# Designing a minibinder against a bacterial MEKHLA domain

The target is a bacterial MEKHLA domain-containing protein, possibly just one domain of it.

Target sequence: MPPSAPQTTLLARIDDCYRALSGHDLYCPDAIADRYHWLHAQAPYAILAHDASADPVFFYANRCALRCFKYSEDEMLALPSRLSAAPANRAERQRLLDAVAQRGIADGYSGQRVDKQGNRFVIHDGEVWQLGFGSSAGWGQAALFWPSPRHTVVLA

The starting binder has 63 residues and three helices: SDFVGEYEDVIEEAKELAPKMTREEFKKVMRGKLEKLFKKYFKPKRAEHLTRKPLRVLKELLD

Co-folded model of the target and the binder:
Amino acid sequence: MPPSAPQTTLLARIDDCYRALSGHDLYCPDAIADRYHWLHAQAPYAILAHDASADPVFFYANRCALRCFKYSEDEMLALPSRLSAAPANRAERQRLLDAVAQRGIADGYSGQRVDKQGNRFVIHDGEVWQLGFGSSAGWGQAALFWPSPRHTVVLA
Amino acid sequence: SDFVGEYEDVIEEAKELAPKMTREEFKKVMRGKLEKLFKKYFKPKRAEHLTRKPLRVLKELLD
């Protein structure tokens, strides 16, 4: 499904934040004419973002993320981020939060997530970045990860 | 898209090869396959950088 105009705008802002912090655009083949359509509808890696509220709720997820978490788009965009995570190692979570607070972006995240059915899956080498880092008006946090080949819910 | 389909083919090859190789053989073979794929769709220096996360994920098949 192609992204809506609001989704394209959000993804472009997420991509801008990623570029500013990482030095690279989100991965998209050079020959693709409609970059945000590809990132949203075809990319073989997950992109998702939640807001900056006290109980953050997802406001963006690409097709890959929806397939990994097994939610419909409407369900995912109403989902508190905390409900998509398994109980985590507090030290590992704190290290991620410290890195993100210090540099606005953290790499090498590994952890368990929980899909709609309650099944756990593992993220290896994910990235997390702040939306609006260095600004008094921070507006959320985004993440990306490549799905594990061990999970039968592969993108095809 | 051609990239996505080829990436999925690499994933399926990795599943077939993982039980047939040592960790070092698998890593070398799969790095080569991923670099070849990514160089088809990205500039060479960018392609080399972009393969790092997919390769790390594929190495999970060895654990």

The target's site includes the loop from His24 to Asp30, a nonpolar surface around Trp38, Pro44 and Trp146, strand residues His124, Asp125 and Glu127, and the loop through Ser148, Pro149 and Arg150. All structures and binding effects here are computed, not measured, and may be mistaken.

Substitutions are always in the binder and are made on the running best, initially the starting design.

## The Trp146 surface and the strand beside it

Problem: Binder Tyr7, in helix 1, rests against target Pro44 and Trp146. How would you summarise the binding consequence of Tyr7Leu?

Solution: Greatly reduced predicted binding. No reliable complex emerges, probably because leucine cannot replace the broad aromatic face that meets these two rings.

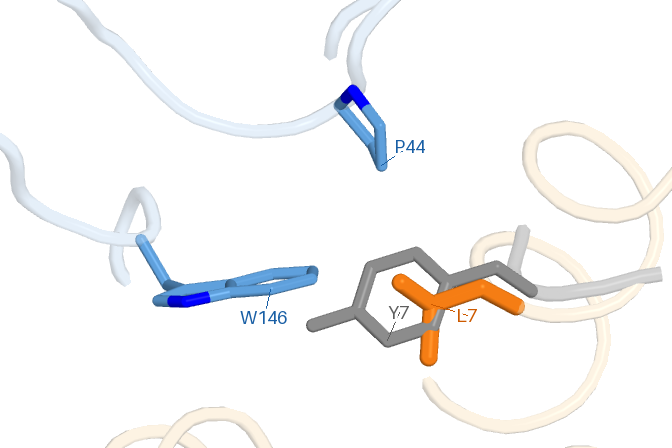
Tyr7Leu is overlaid on the earlier pose near Pro44 and Trp146, with the old side chain gray, the new one orange and target residues blue. Only one of the repeated predictions is pictured each time, with dashes for its possible hydrogen bonds; some don't hold up in repeat predictions, and the text doesn't count them.

Problem: Binder Glu60, in helix 3, hydrogen-bonds to target His124 and Ser148 and, through its backbone, Arg150. Is Glu60Phe a help, a hindrance or neither?

Solution: A predicted hindrance. Phenylalanine only leans on His124, and the lost hydrogen bonds probably explain the decline.

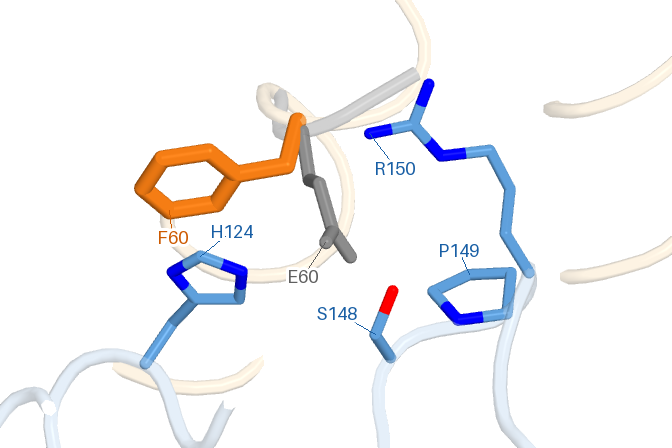
Glu60Phe is shown with target His124, Ser148, Pro149 and Arg150.

Problem: Binder Phe3, in helix 1, touches target Pro29 and Pro44. Lys53, in helix 3, forms salt bridges with target Asp107 and Asp125 and lies against Glu127, Leu144 and Trp146. If only improvements are affordable, does Phe3Trp+Lys53Met qualify?

Solution: It doesn't; predicted binding falls sharply, and the binder cannot be placed with confidence. Lost charge or added bulk could be responsible.

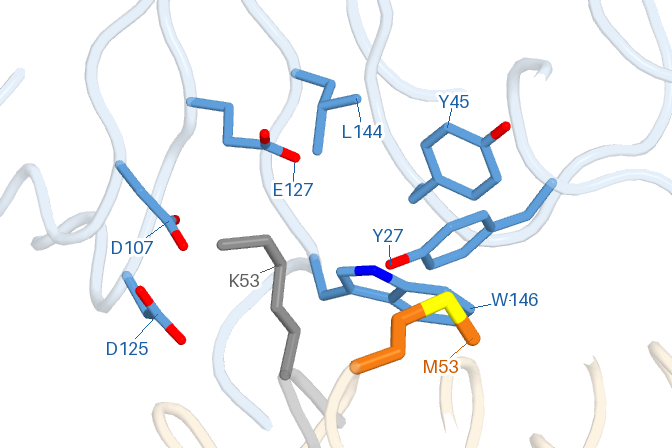
Lys53Met is overlaid on the earlier pose near target Asp107, Asp125, Glu127 and Trp146.

Problem: Binder Lys53 also hydrogen-bonds to the backbone of target Asp125. Should Lys53Ser be avoided?

Solution: Yes, predicted binding drops steeply, with no dependable pose. Serine presumably lacks both the charge for the acidic patch and the reach to lie along Trp146.

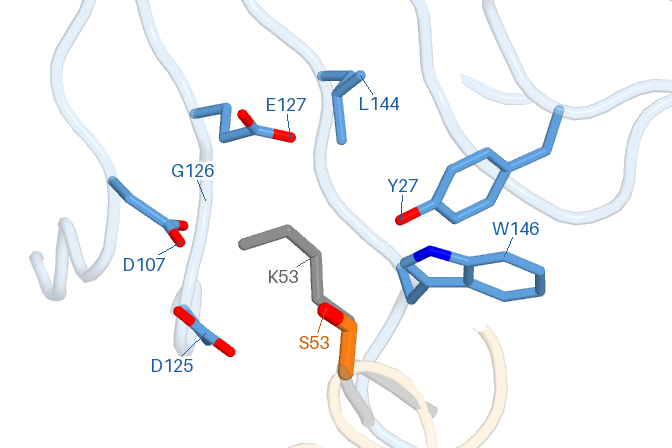
Lys53Ser is overlaid on the earlier pose near target Asp107, Asp125, Glu127 and Trp146.

Problem: Binder Phe42, in a loop, contacts target Cys28 and Pro29, while Val57, in helix 3, meets target Trp146, Ser148 and Pro149. What happens with Phe42Leu+Val57Arg?

Solution: Modelled binding deteriorates badly, leaving the arrangement uncertain. Arginine may crowd a largely nonpolar spot, or leucine may cover the target loop poorly.

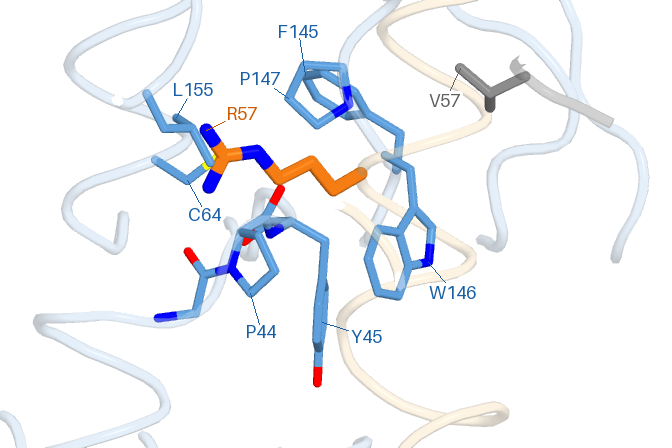
Val57Arg is overlaid on the earlier pose near target Pro44, Tyr45, Trp146 and Pro147.

## The Asp30 loop and the His124 edge

Problem: Binder Tyr41, in helix 2, touches target Pro29 and shares a backbone hydrogen bond with Asp30. Glu60 bonds to target His124, Ser148 and Arg150. What is the binding consequence of Tyr41Phe+Glu60Asp?

Solution: Enhanced predicted binding, making this the running best. Phe41 keeps the backbone bond but leaves Pro29. Asp60 keeps all three hydrogen bonds, and binder Arg56 trades its salt bridge with target Asp125 for a hydrogen bond to His124. The shorter acid may fit this edge better, but neither substitution can be credited alone.

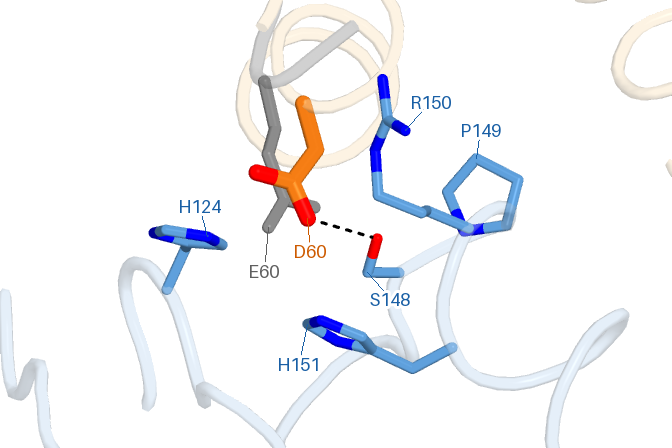
Glu60Asp is shown with target His124, Ser148 and Arg150.

Problem: Binder Arg46, in helix 3, hydrogen-bonds to target His24 and the Asp25 backbone. Lys53 now pairs with target Asp107, Asp125 and Glu127. What is your verdict on Arg46Ser+Lys53His?

Solution: A major hindrance in the prediction, which finds no convincing complex. Two long, positive side chains become shorter and largely neutral, and either loss could matter.

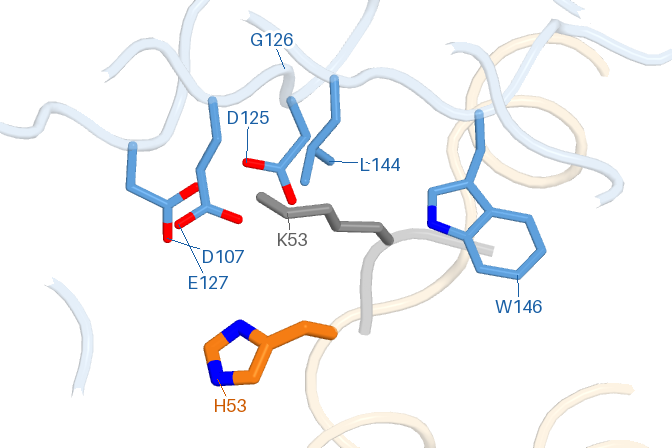
Lys53His is overlaid on the earlier pose near target Asp107, Asp125, Glu127 and Trp146.

Problem: Binder Arg56, in helix 3, hydrogen-bonds to target His124 and lies against Asp125. On a budget reserved for better binders, does Arg56Tyr qualify?

Solution: It doesn't; computed binding goes far down. Tyrosine touches both residues without the hydrogen bond. Binder Arg52 and Lys53 lose their salt bridges to target Asp107, and Lys53 leaves Leu144, although Leu58 gains contact with target Pro149. A neutral ring probably suits this acidic neighbourhood poorly.

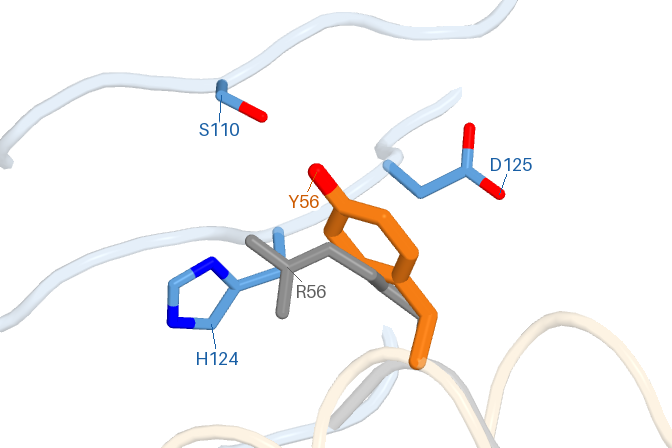
Arg56Tyr is shown with target Ser110, His124 and Asp125.

## Around Pro44, Trp146 and His24

Problem: Binder Tyr7 still sits against target Pro44 and Trp146. Should Tyr7Met be avoided?

Solution: Yes, predicted binding drops heavily and the pose becomes unreliable. As with leucine, a greasy side chain seems insufficient without the flat ring.

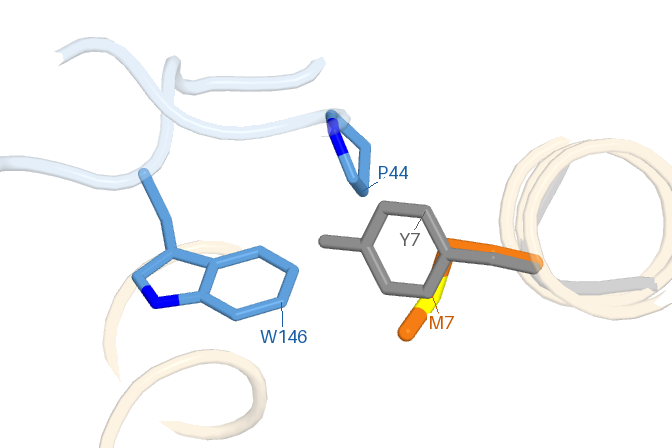
Tyr7Met is overlaid on the earlier pose near target Pro44 and Trp146.

Problem: Binder Arg46 bonds to target His24 and Asp25, while the terminal Asp63 only grazes target Arg150. What happens with Arg46Glu+Asp63Leu?

Solution: Binding is expected to deteriorate severely, and no trustworthy complex forms. Glutamate would remove arginine's hydrogen-bond donors and put negative charge near target Asp25, although Asp63Leu may contribute.

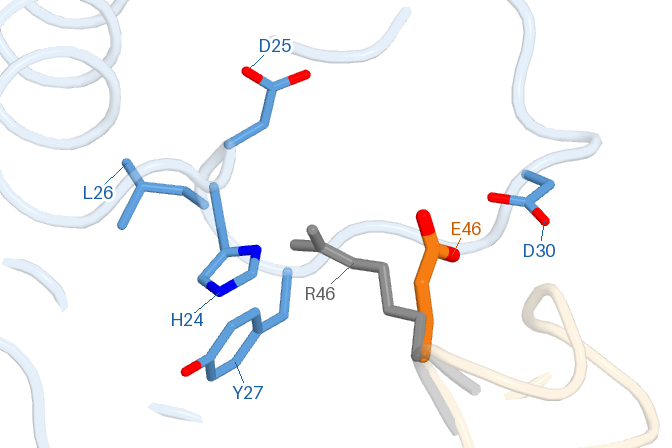
Arg46Glu is overlaid on the earlier pose near target His24, Asp25, Tyr27 and Asp30.

Problem: Binder Phe38, in helix 2, now just brushes target Trp146. How would you sum up the effect of Phe38Ser?

Solution: Much weaker predicted binding, with no settled placement. So faint a contact does not explain this; the ring may instead support the binder's own core.

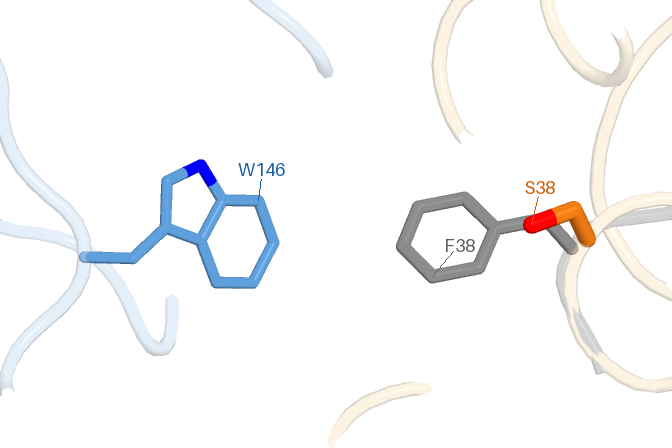
Phe38Ser is overlaid on the earlier pose near target Trp146.

Problem: Binder Tyr7 covers target Pro44 and Trp146, and Phe41 shares a backbone bond with target Asp30. Does Tyr7Glu+Phe41Leu help, hinder or do neither?

Solution: It hinders greatly in the model, which cannot position the binder reliably. An acid against nonpolar rings is the likely problem, though the effect of Phe41Leu is not separated.

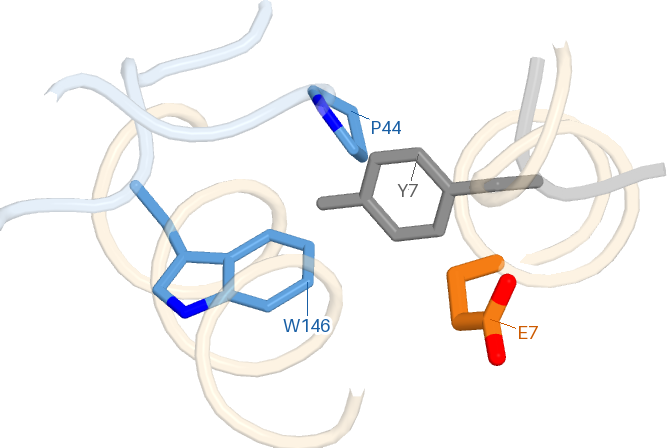
Tyr7Glu is overlaid on the earlier pose near target Pro44 and Trp146.

## Helix 3 along Asp125 and Trp146

Problem: Binder Arg56 lies against target His124 and Asp125, hydrogen-bonding to the former. If only gains are worth paying for, does Arg56Trp qualify?

Solution: It doesn't; predicted binding plunges, and the pose is doubtful. Like tyrosine, tryptophan brings bulk without the positive charge that probably suits Asp125.

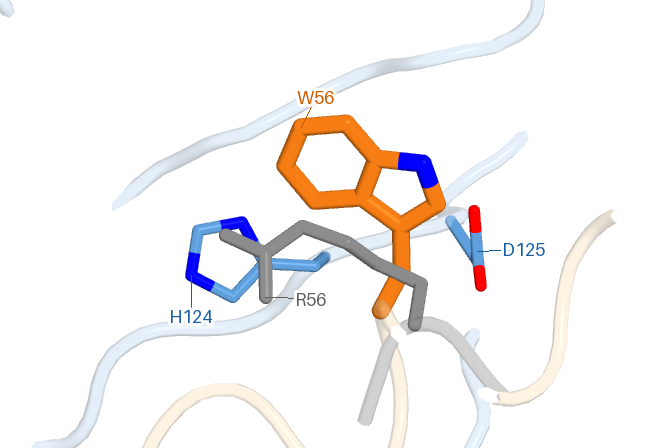
Arg56Trp is shown with target His124 and Asp125.

Problem: Binder Arg52, in helix 3, forms salt bridges with target Asp107 and Asp125, and Asp60 bonds to target His124, Ser148 and Arg150. Should Arg52Glu+Asp60Glu be avoided?

Solution: Yes, modelled binding drops a long way, without a credible complex. Glu60 was compatible with the starting pose, so repulsion between Glu52 and the target's acids is the likelier, though unproven, cause.

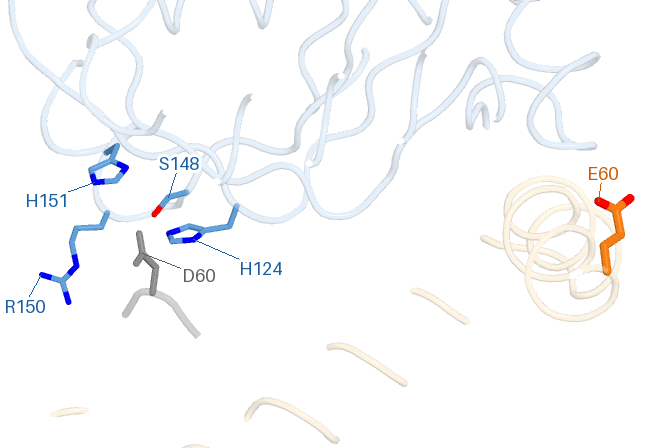
Asp60Glu is overlaid on the earlier pose near target His124, Ser148 and Arg150.

Problem: Binder Pro54, within helix 3, rests on target Trp146. What happens with Pro54Leu?

Solution: Predicted binding improves, and this becomes the running best. Leucine keeps the Trp146 contact, while binder Phe3, Ile11 and Arg46 gain contacts with target Trp38, Pro149 and Tyr27, respectively. Leucine may fill the space better and let the helix form more regularly. Binder Arg52 and Lys53 lose their bridges to target Asp107, and Lys53 leaves Leu144, so those contacts appear dispensable.

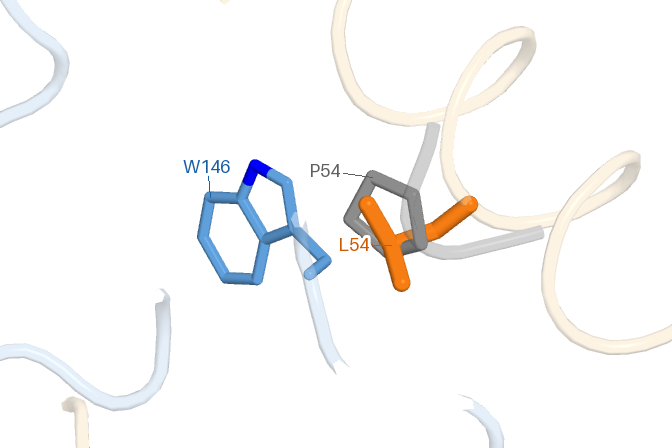
Pro54Leu is shown with target Trp146.

Problem: Binder Arg56 now forms a salt bridge with target Asp125. What is the binding consequence of Arg56Lys?

Solution: Essentially unaltered predicted binding, so the running best keeps arginine. Lysine preserves the bridge and lies against Asp125, suggesting that either flexible, positive side chain serves.

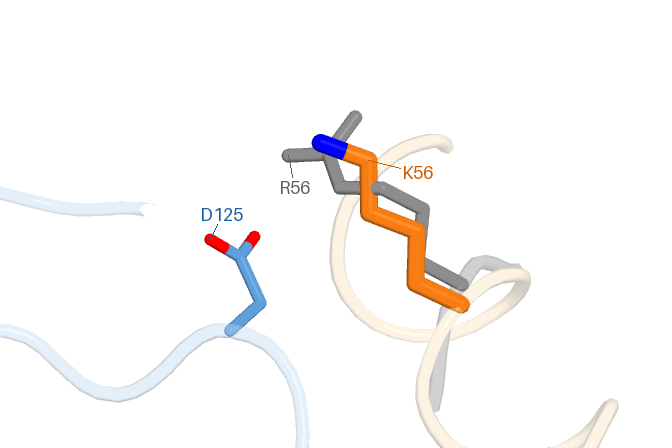
Arg56Lys is shown with target Asp125.

## What the target wants from a binder

The overall best design carries Tyr41Phe+Pro54Leu+Glu60Asp. It is predicted to bind far better than the start, with a confidently modelled interface.

Final sequence: SDFVGEYEDVIEEAKELAPKMTREEFKKVMRGKLEKLFKKFFKPKRAEHLTRKLLRVLKDLLD

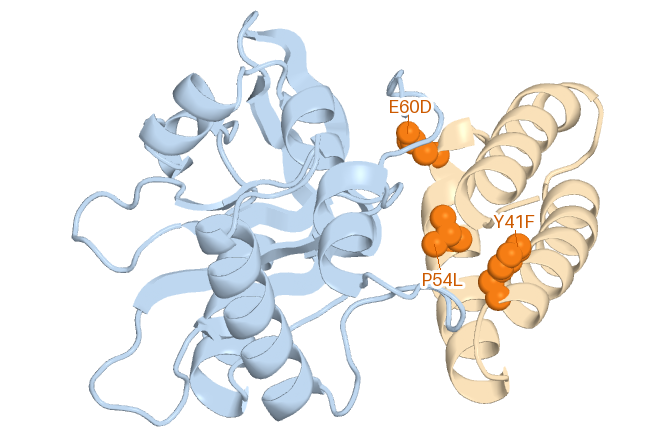
The final complex shows the target in pale blue, the binder in pale orange and the side chains changed from the start as orange spheres.

The predictions favor nonpolar cover over target Pro44 and Trp146, with aromatic Tyr7 and with leucine rather than proline at binder position 54. Phe38 is worth keeping despite its slight contact. Binder Phe3, Phe42 and Arg46 also carry the interface, though they were changed only alongside other residues.

Facing target Asp125 and Glu127, the predictions favor long, positive side chains: lysine at binder position 53 and arginine or lysine at 56. At position 60 they favor an acid that hydrogen-bonds to target His124 and Ser148, with aspartate faring best in combination with Phe41.

They argue against nonaromatic replacements for Tyr7, serine at 38 or 53, and aromatic rings at 56 or 60. Less certainly, they also disfavor acids at 46 or 52 and arginine at 57.